# Side-chain replacements in a nanobody against a Morganella regulator

The target was a helix-turn-helix transcriptional regulator from Morganella.

Target sequence: MTNKNIYISAQVGHRIRVIRKSLSISGKQLAQIVGISQQQISRYETGKTTIMVDTLVYISRALNVPVSELLPQHCDNLKTIS

Starting nanobody (the binder), numbered sequentially along the chain: QVQLVESGGGLVQAGGSLRLSCAASGSISNIYMMGWYRQAPGKERELVAAITDTGILVYADSVKGRFTISRDNAKNTVYLQMNSLKPEDTAVYYCNFMTGYNYYSSSGRKRYWGKGTPVTVSS

Modelled complex:
Amino acid sequence: MTNKNIYISAQVGHRIRVIRKSLSISGKQLAQIVGISQQQISRYETGKTTIMVDTLVYISRALNVPVSELLPQHCDNLKTIS
Amino acid sequence: QVQLVESGGGLVQAGGSLRLSCAASGSISNIYMMGWYRQAPGKERELVAAITDTGILVYADSVKGRFTISRDNAKNTVYLQMNSLKPEDTAVYYCNFMTGYNYYSSSGRKRYWGKGTPVTVSS
Repeated sequence: MTNKNIYISAQVGHRIRVIRKSLSISGKQLAQIVGISQQQISRYETGKTTIMVDTLVYISRALNVPVSELLPQHCDNLKTIS
Repeated sequence: QVQLVESGGGLVQAGGSLRLSCAASGSISNIYMMGWYRQAPGKERELVAAITDTGILVYADSVKGRFTISRDNAKNTVYLQMNSLKPEDTAVYYCNFMTGYNYYSSSGRKRYWGKGTPVTVSS
């Protein structure tokens, strides 16, 4: 098992937290909008559990961003050197 | 070209009430959320209250039971009724409208901000 696979949930959770804080929304307020518990938002943001696709979509709507902004960037544009 | 116009701020004694209103100067389609933020000097901006397009209400803990957010049927006007005001409610209050995004692109997504309306609560 490589550390790379563990990072996906942490990267998604980190993006959620960064965007939420940029909107000045508390974790409790995000939970209210999404319709889940504050504890579950905290678990998602810290990467302690994976997020189902439907839930990720609801979070993206609550944060007013497309789902792609919550996903880790696997394509490395550093490879496009010309 | 849409602008948000806030009104209703001012100076009020502790225990008093104010009603803030915010209207868009034109039509805004696809509004996802209307809300009120506030920022006091030296503090971070915080979401005070919001109402979503599905009617979900969100409040800061510090204002629950004292503040009420509402909107009219046109969805271009939002109100904040502020009762039992305290000195710690002193801040500049900003109206914010957010439009929904397109699942395939963010091109339809916009945030509109008002210029802010000062509220001062004297003890």

All structures and binding effects described here were predicted by computation, and none was measured.

## 1. Tyr32Arg

Tyr32Arg in CDR1 likely made the binder neither tighter nor looser than the starting design, which remained the template. Tyr32 had only grazed the target's Ile33, Arg61 and Ala62. Arginine put a positive charge near that Arg61, but any repulsion was apparently tolerated.

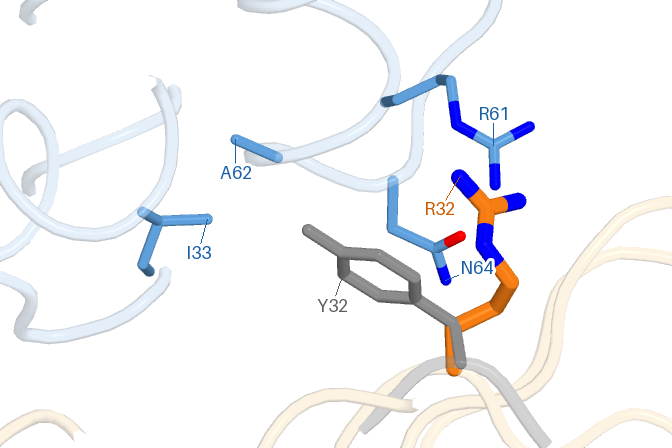
Tyr32Arg near target Ile33, Arg61, Ala62 and Asn64, with the old side chain gray, the new one orange and target residues blue. Each close-up shows one of several predicted models, with close polar atoms joined by dashes; the description keeps to bonds found in a majority of the models.

## 2. Val58Asp and Ser106Pro

Seemingly, the Val58Asp/Ser106Pro variant's affinity was far lower than the template's. Val58 in CDR2 had rested against target Gln29 and Ile33, while Ser106 in CDR3 only brushed target Pro66. The variant could not be placed reliably on the target. A charge against nonpolar Ile33 or a loop stiffened by proline could each have been responsible.

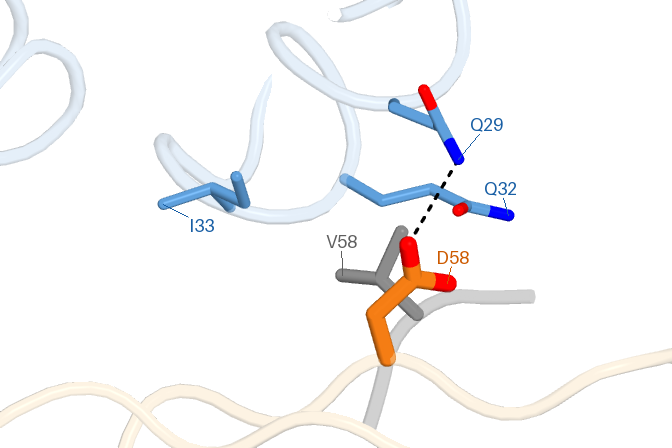
Val58Asp beside target Gln29, Gln32 and Ile33.

## 3. Tyr101Arg and Ser106Gly

The Tyr101Arg/Ser106Gly mutant was expected to bind about as well as the template, which was retained. Tyr101 in CDR3 had lain against target Arg61, Val65 and Pro66, whereas neither new residue held a lasting contact. The binder's Arg109 gained packing against Pro66, perhaps compensating for the lost ring.

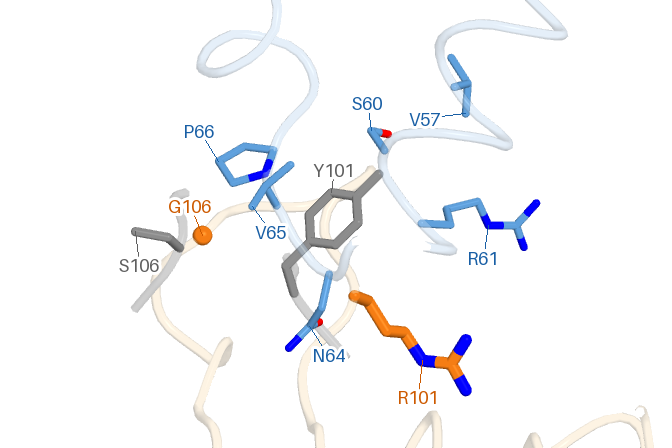
Tyr101Arg and Ser106Gly with target residues including Arg61, Asn64, Val65 and Pro66.

## 4. Tyr103Arg

For the Tyr103Arg variant, binding probably deteriorated. Tyr103 in CDR3 had packed against target Val57 and hydrogen-bonded to target Arg61, and arginine kept neither interaction. The backbone hydrogen bond from binder Thr99 to target Asn64 also disappeared, as did the salt bridge from binder Arg109 to target Glu69. The tyrosine may therefore have helped seat the whole loop.

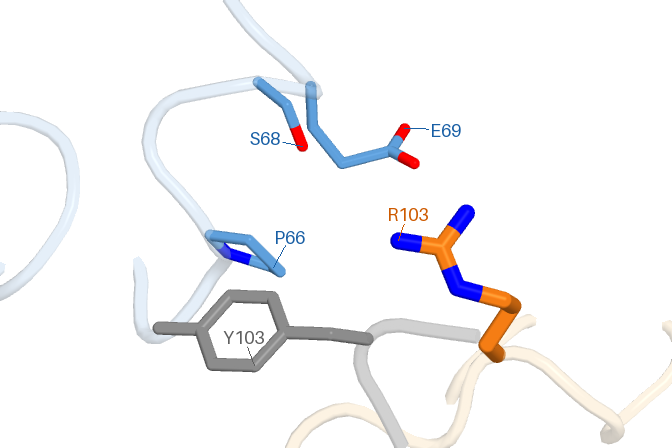
Tyr103Arg with target Pro66, Ser68 and Glu69, the old binder laid onto the new pose.

## 5. Val58Met and Tyr59Val

Val58Met with Tyr59Val, both in CDR2, likely made the binder far looser than the template. Val58 had covered target Gln29 and Ile33, Tyr59 had lightly touched target Gln29 and Gln32, and no dependable binding arrangement emerged without them. Methionine preserved hydrophobicity, so the compact shape of valine may have mattered, although the loss of Tyr59 was an equally possible cause.

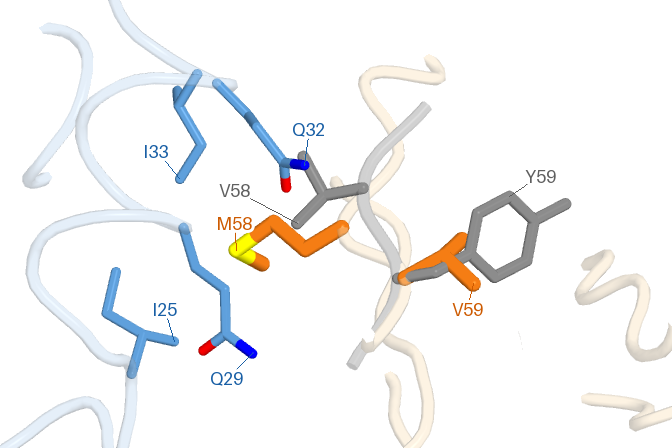
Val58Met and Tyr59Val beside target Ile25, Gln29, Gln32 and Ile33.

## 6. Met98Val and Tyr101Ala

The Met98Val/Tyr101Ala variant's predicted affinity was lower than the template's. In CDR3, Val98 still packed against target Asn64, but Ala101 merely skimmed target Arg61 and no longer reached Val65 or Pro66. Binder Tyr37 and Ile56 lost their packing on target Ser24 and Ile33, respectively, and Thr99 lost its bond to Asn64. Shrinking both side chains together may have shifted the binder's seating.

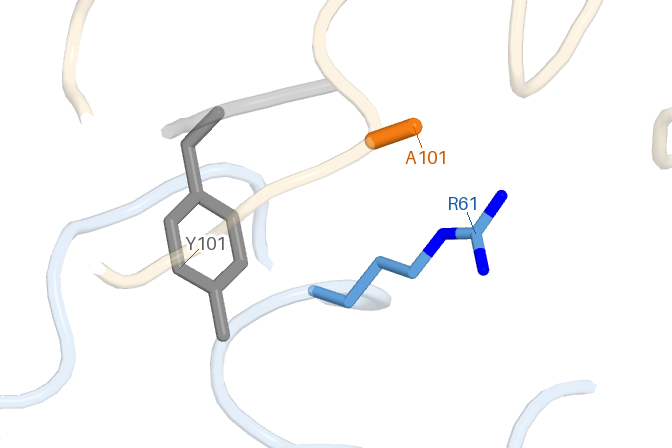
Tyr101Ala near target Arg61, the old binder laid onto the new pose.

## 7. Ser105Gly and Arg111His

The Ser105Gly/Arg111His mutant was expected to bind more avidly than the template, and it became the new template. Both replacements lay in CDR3. Position 105 had no stable target contact before or after, and position 111 stayed at the margin of target Leu23.

The changes appeared elsewhere: binder Tyr32 gained a hydrogen bond to the backbone of target Ala62, and the backbone of binder Tyr101 gained one to target Asn64. The bond from the binder's Arg45 backbone to target Ser24 and the salt bridge from Arg109 to target Glu69 were lost. An indirect adjustment of the loops was plausible, but neither replacement could be credited alone.

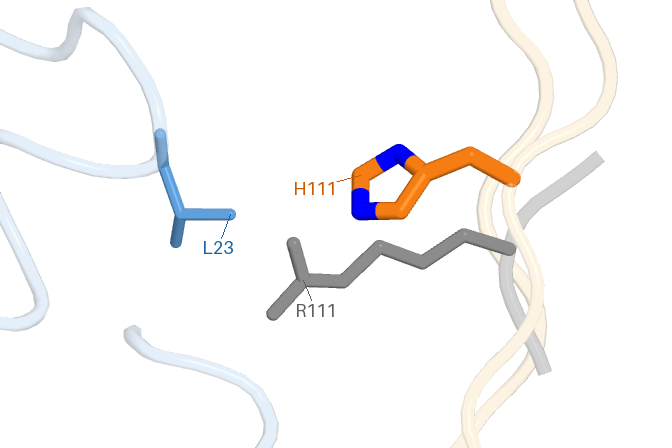
Arg111His near target Leu23.

## 8. Tyr32Lys and Ser107Gly

With Tyr32Lys and Ser107Gly, binding probably deteriorated sharply. In this template, Tyr32 hydrogen-bonded to the backbone of target Arg61 and Ala62 and packed against Ala62 and Asn64, whereas lysine only grazed Asn64. Position 107 in CDR3 had no lasting contact in either form. Tyr32 had apparently grown in importance since step 1, when it was scarcely engaged, though the glycine could also have contributed.

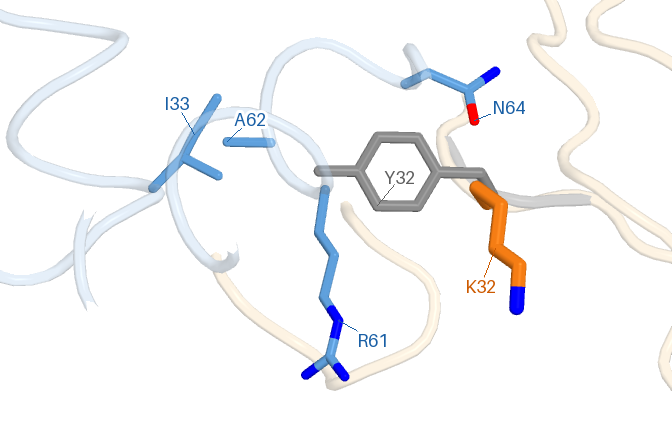
Tyr32Lys near target Ile33, Arg61, Ala62 and Asn64.

## 9. Leu57Asn and Tyr101Leu

Leu57Asn with Tyr101Leu likely made the binder looser than the template. Position 57 in CDR2 remained at the fringe of target Gln32. Leu101 packed against target Asn64, Val65 and Pro66 but lacked the backbone hydrogen bond that Tyr101 had made to Asn64. Binder Val58 gained contact with Gln32, and Arg109 recovered its salt bridge to target Glu69. These additions may not have offset the missing bond, although an effect of Asn57 was not excluded.

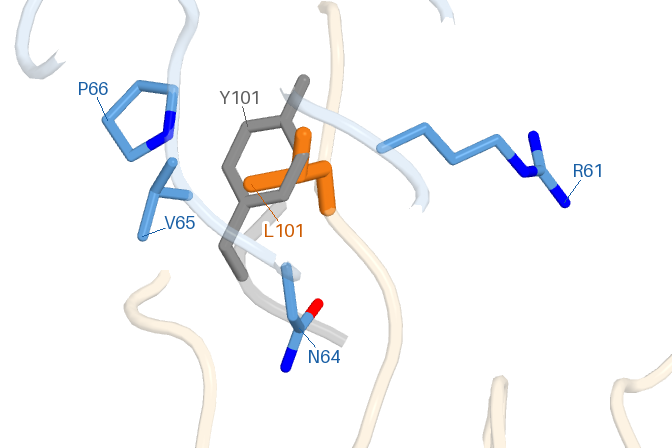
Tyr101Leu beside target Arg61, Asn64, Val65 and Pro66.

## 10. Gly100Lys

Seemingly, the Gly100Lys variant's affinity was higher than the template's, and this CDR3 replacement was carried forward. Glycine and lysine alike made only glancing contact with target Asn64, so the contacts did not explain the gain. Lysine allows fewer backbone conformations and might have steadied the loop between Thr99 and Tyr101.

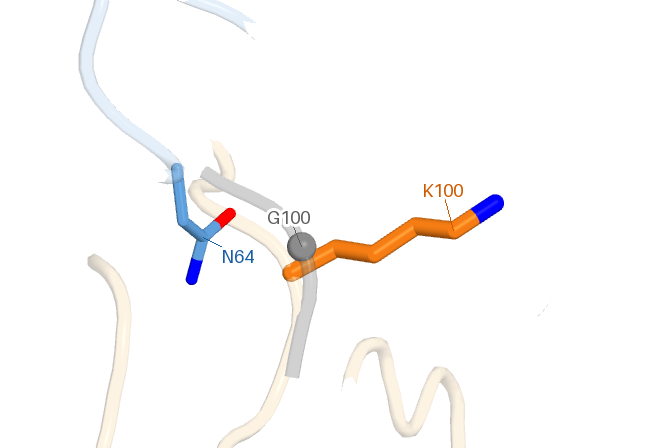
Gly100Lys near target Asn64.

## 11. Tyr101Trp

The Tyr101Trp mutant was expected to bind much as the template did, and it was not adopted. Tryptophan reproduced the tyrosine's backbone hydrogen bond to target Asn64 and its packing against Asn64 and Pro66. This surface appeared to accommodate the larger ring without rewarding it.

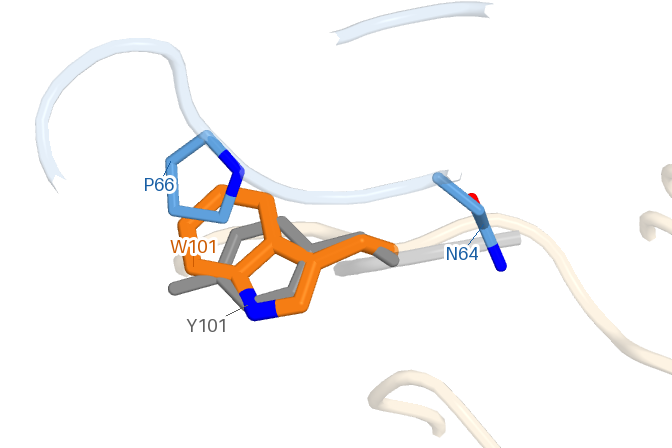
Tyr101Trp beside target Asn64 and Pro66.

## 12. Leu57Trp and Arg109Met

For the Leu57Trp/Arg109Met variant, binding probably deteriorated severely. Leu57 had hardly reached target Gln32, while Arg109 had packed against target Asn64 and hydrogen-bonded to its backbone. The variant yielded no credible complex. Methionine could not have donated that side-chain bond, and tryptophan may have crowded CDR2, but the two effects were not separated.

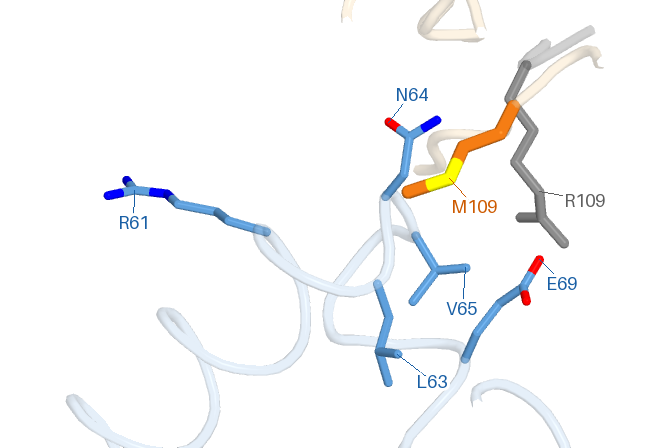
Arg109Met with target residues including Asn64, Val65 and Glu69, the variant laid onto the earlier design's pose.

## 13. Tyr32Gly and Leu57Tyr

Tyr32Gly with Leu57Tyr likely made the binder far looser than the template. Glycine gave up Tyr32's hydrogen bonds to the backbone of target Arg61 and Ala62, along with its packing against Ala62 and Asn64. Tyr57, like leucine, just brushed target Gln32. Binder Arg45 regained its backbone bond to target Ser24 and Thr52 reached target Ile33, while binder Asp61 lost packing against target Lys28. As in step 8, removal of the engaged Tyr32 was a plausible, though not isolated, cause.

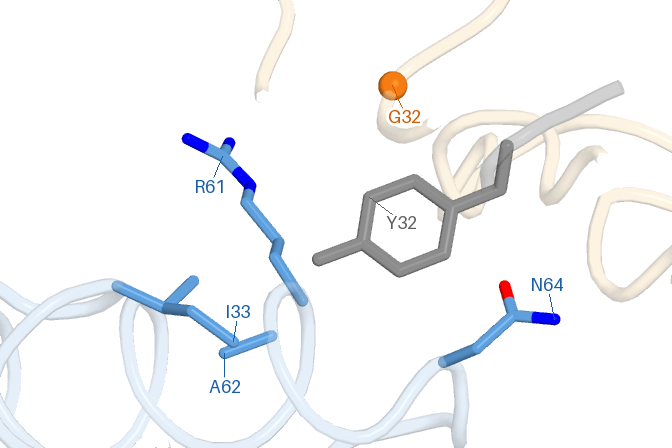
Tyr32Gly near target Ile33, Arg61, Ala62 and Asn64.

## 14. Thr99Ile and Tyr101Trp

The Thr99Ile/Tyr101Trp variant's predicted affinity was higher than the template's, and both replacements were carried forward. Both residues kept their backbone hydrogen bonds to target Asn64, and Trp101 packed against target Val65 as well as Asn64 and Pro66. Binder Arg109 lost its bond to the Asn64 backbone.

Tyr101Trp alone had made little difference to the same template in step 11, so the gain pointed to Ile99, alone or in cooperation with tryptophan. Isoleucine is branched like threonine but nonpolar, and may have helped settle the ring against the target.

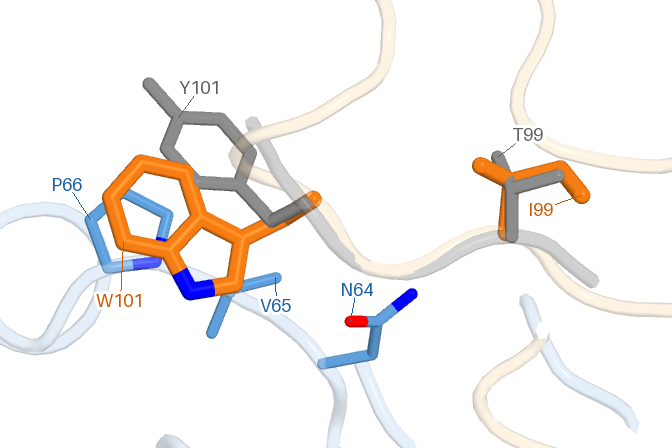
Thr99Ile and Tyr101Trp beside target Asn64, Val65 and Pro66.

## 15. Tyr32Asn and Met33Pro

The Tyr32Asn/Met33Pro mutant was expected to bind far less avidly than the template. Tyr32 had hydrogen-bonded to the backbone of target Ala62 and packed against Ala62 and Asn64, while Met33 lay at the edge of target Ile25. The variant's position on the target was left uncertain. Asparagine lacks tyrosine's reach and ring surface, and proline may have distorted CDR1.

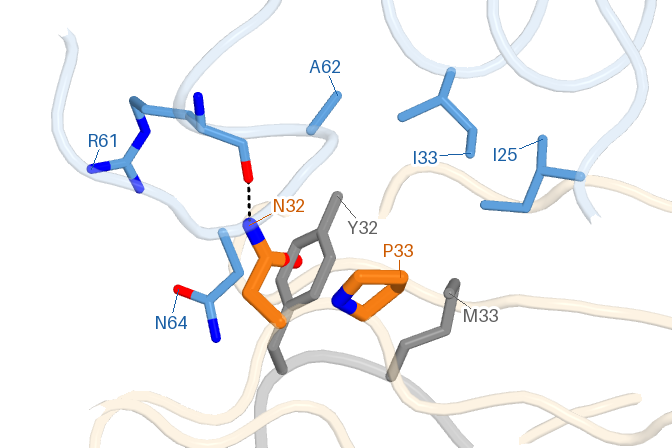
Tyr32Asn and Met33Pro near target Ile25, Ile33, Arg61, Ala62 and Asn64.

## 16. Ile56Val and Tyr104Phe

For the Ile56Val/Tyr104Phe variant, binding probably persisted about unchanged, and the template was kept. Ile56 in CDR2 had packed against target Ile33, whereas the shorter valine only skimmed Gln32 and Ile33. Position 104 in CDR3 went from no stable contact to a light touch on target Asn64. Both conservative replacements were apparently tolerated, unless small opposing effects cancelled.

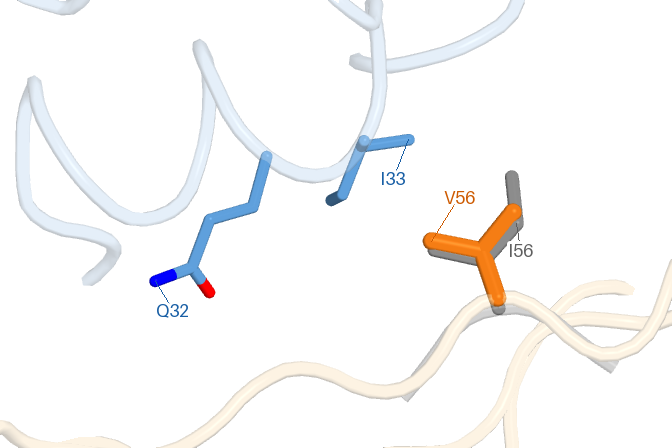
Ile56Val near target Gln32 and Ile33.

## The final design and the target's preferences

The best design came from step 14 and carried Thr99Ile, Gly100Lys, Tyr101Trp, Ser105Gly and Arg111His, all in CDR3. It was predicted to bind far better than the starting nanobody, with a confidently modelled interface.

Final sequence: QVQLVESGGGLVQAGGSLRLSCAASGSISNIYMMGWYRQAPGKERELVAAITDTGILVYADSVKGRFTISRDNAKNTVYLQMNSLKPEDTAVYYCNFMIKWNYYGSSGRKHYWGKGTPVTVSS

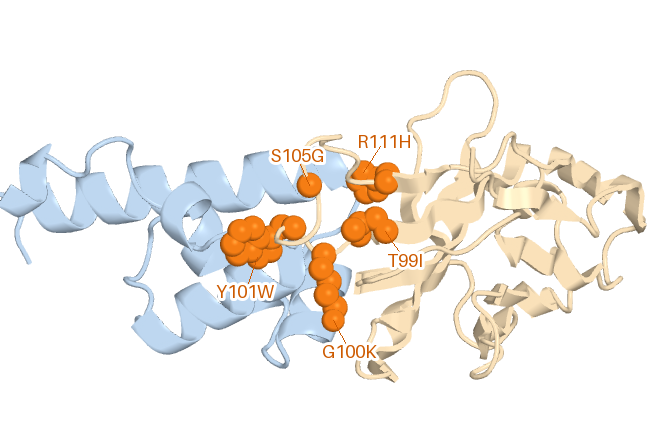
The final complex, with the target pale blue, the binder pale orange and side chains that differ from the start as orange spheres.

The predictions favored a binder that closely engaged the target's Asn64–Pro66 loop. Binder positions 99 and 101 bonded to Asn64 through their backbones, best with isoleucine and tryptophan together, while Met98 packed against target Leu23 and Asn64. Lysine was preferred to glycine at position 100. Once engaged, binder position 32 appeared to need tyrosine, with a ring for packing and a hydroxyl able to reach the backbone of target Ala62.

Nonpolar binder residues Ile56 and Val58 covered target Ile33. In the framework, Tyr37, Arg45 and Leu47 hydrogen-bonded to target Leu23, Ser24 and Gln29, and acidic Asp61 paired with target Lys28. These framework residues were never varied, so their importance was inferred from contacts alone.

The predictions argued against arginine at binder position 103 and, less directly because the replacements came in pairs, against removing the engaged Tyr32 or changing Leu57, Val58 or Arg109. Both proline-containing variants also fared very poorly. Overall, they favored preserving the framework and Tyr32 contacts while adjusting CDR3 around its backbone bonds to target Asn64.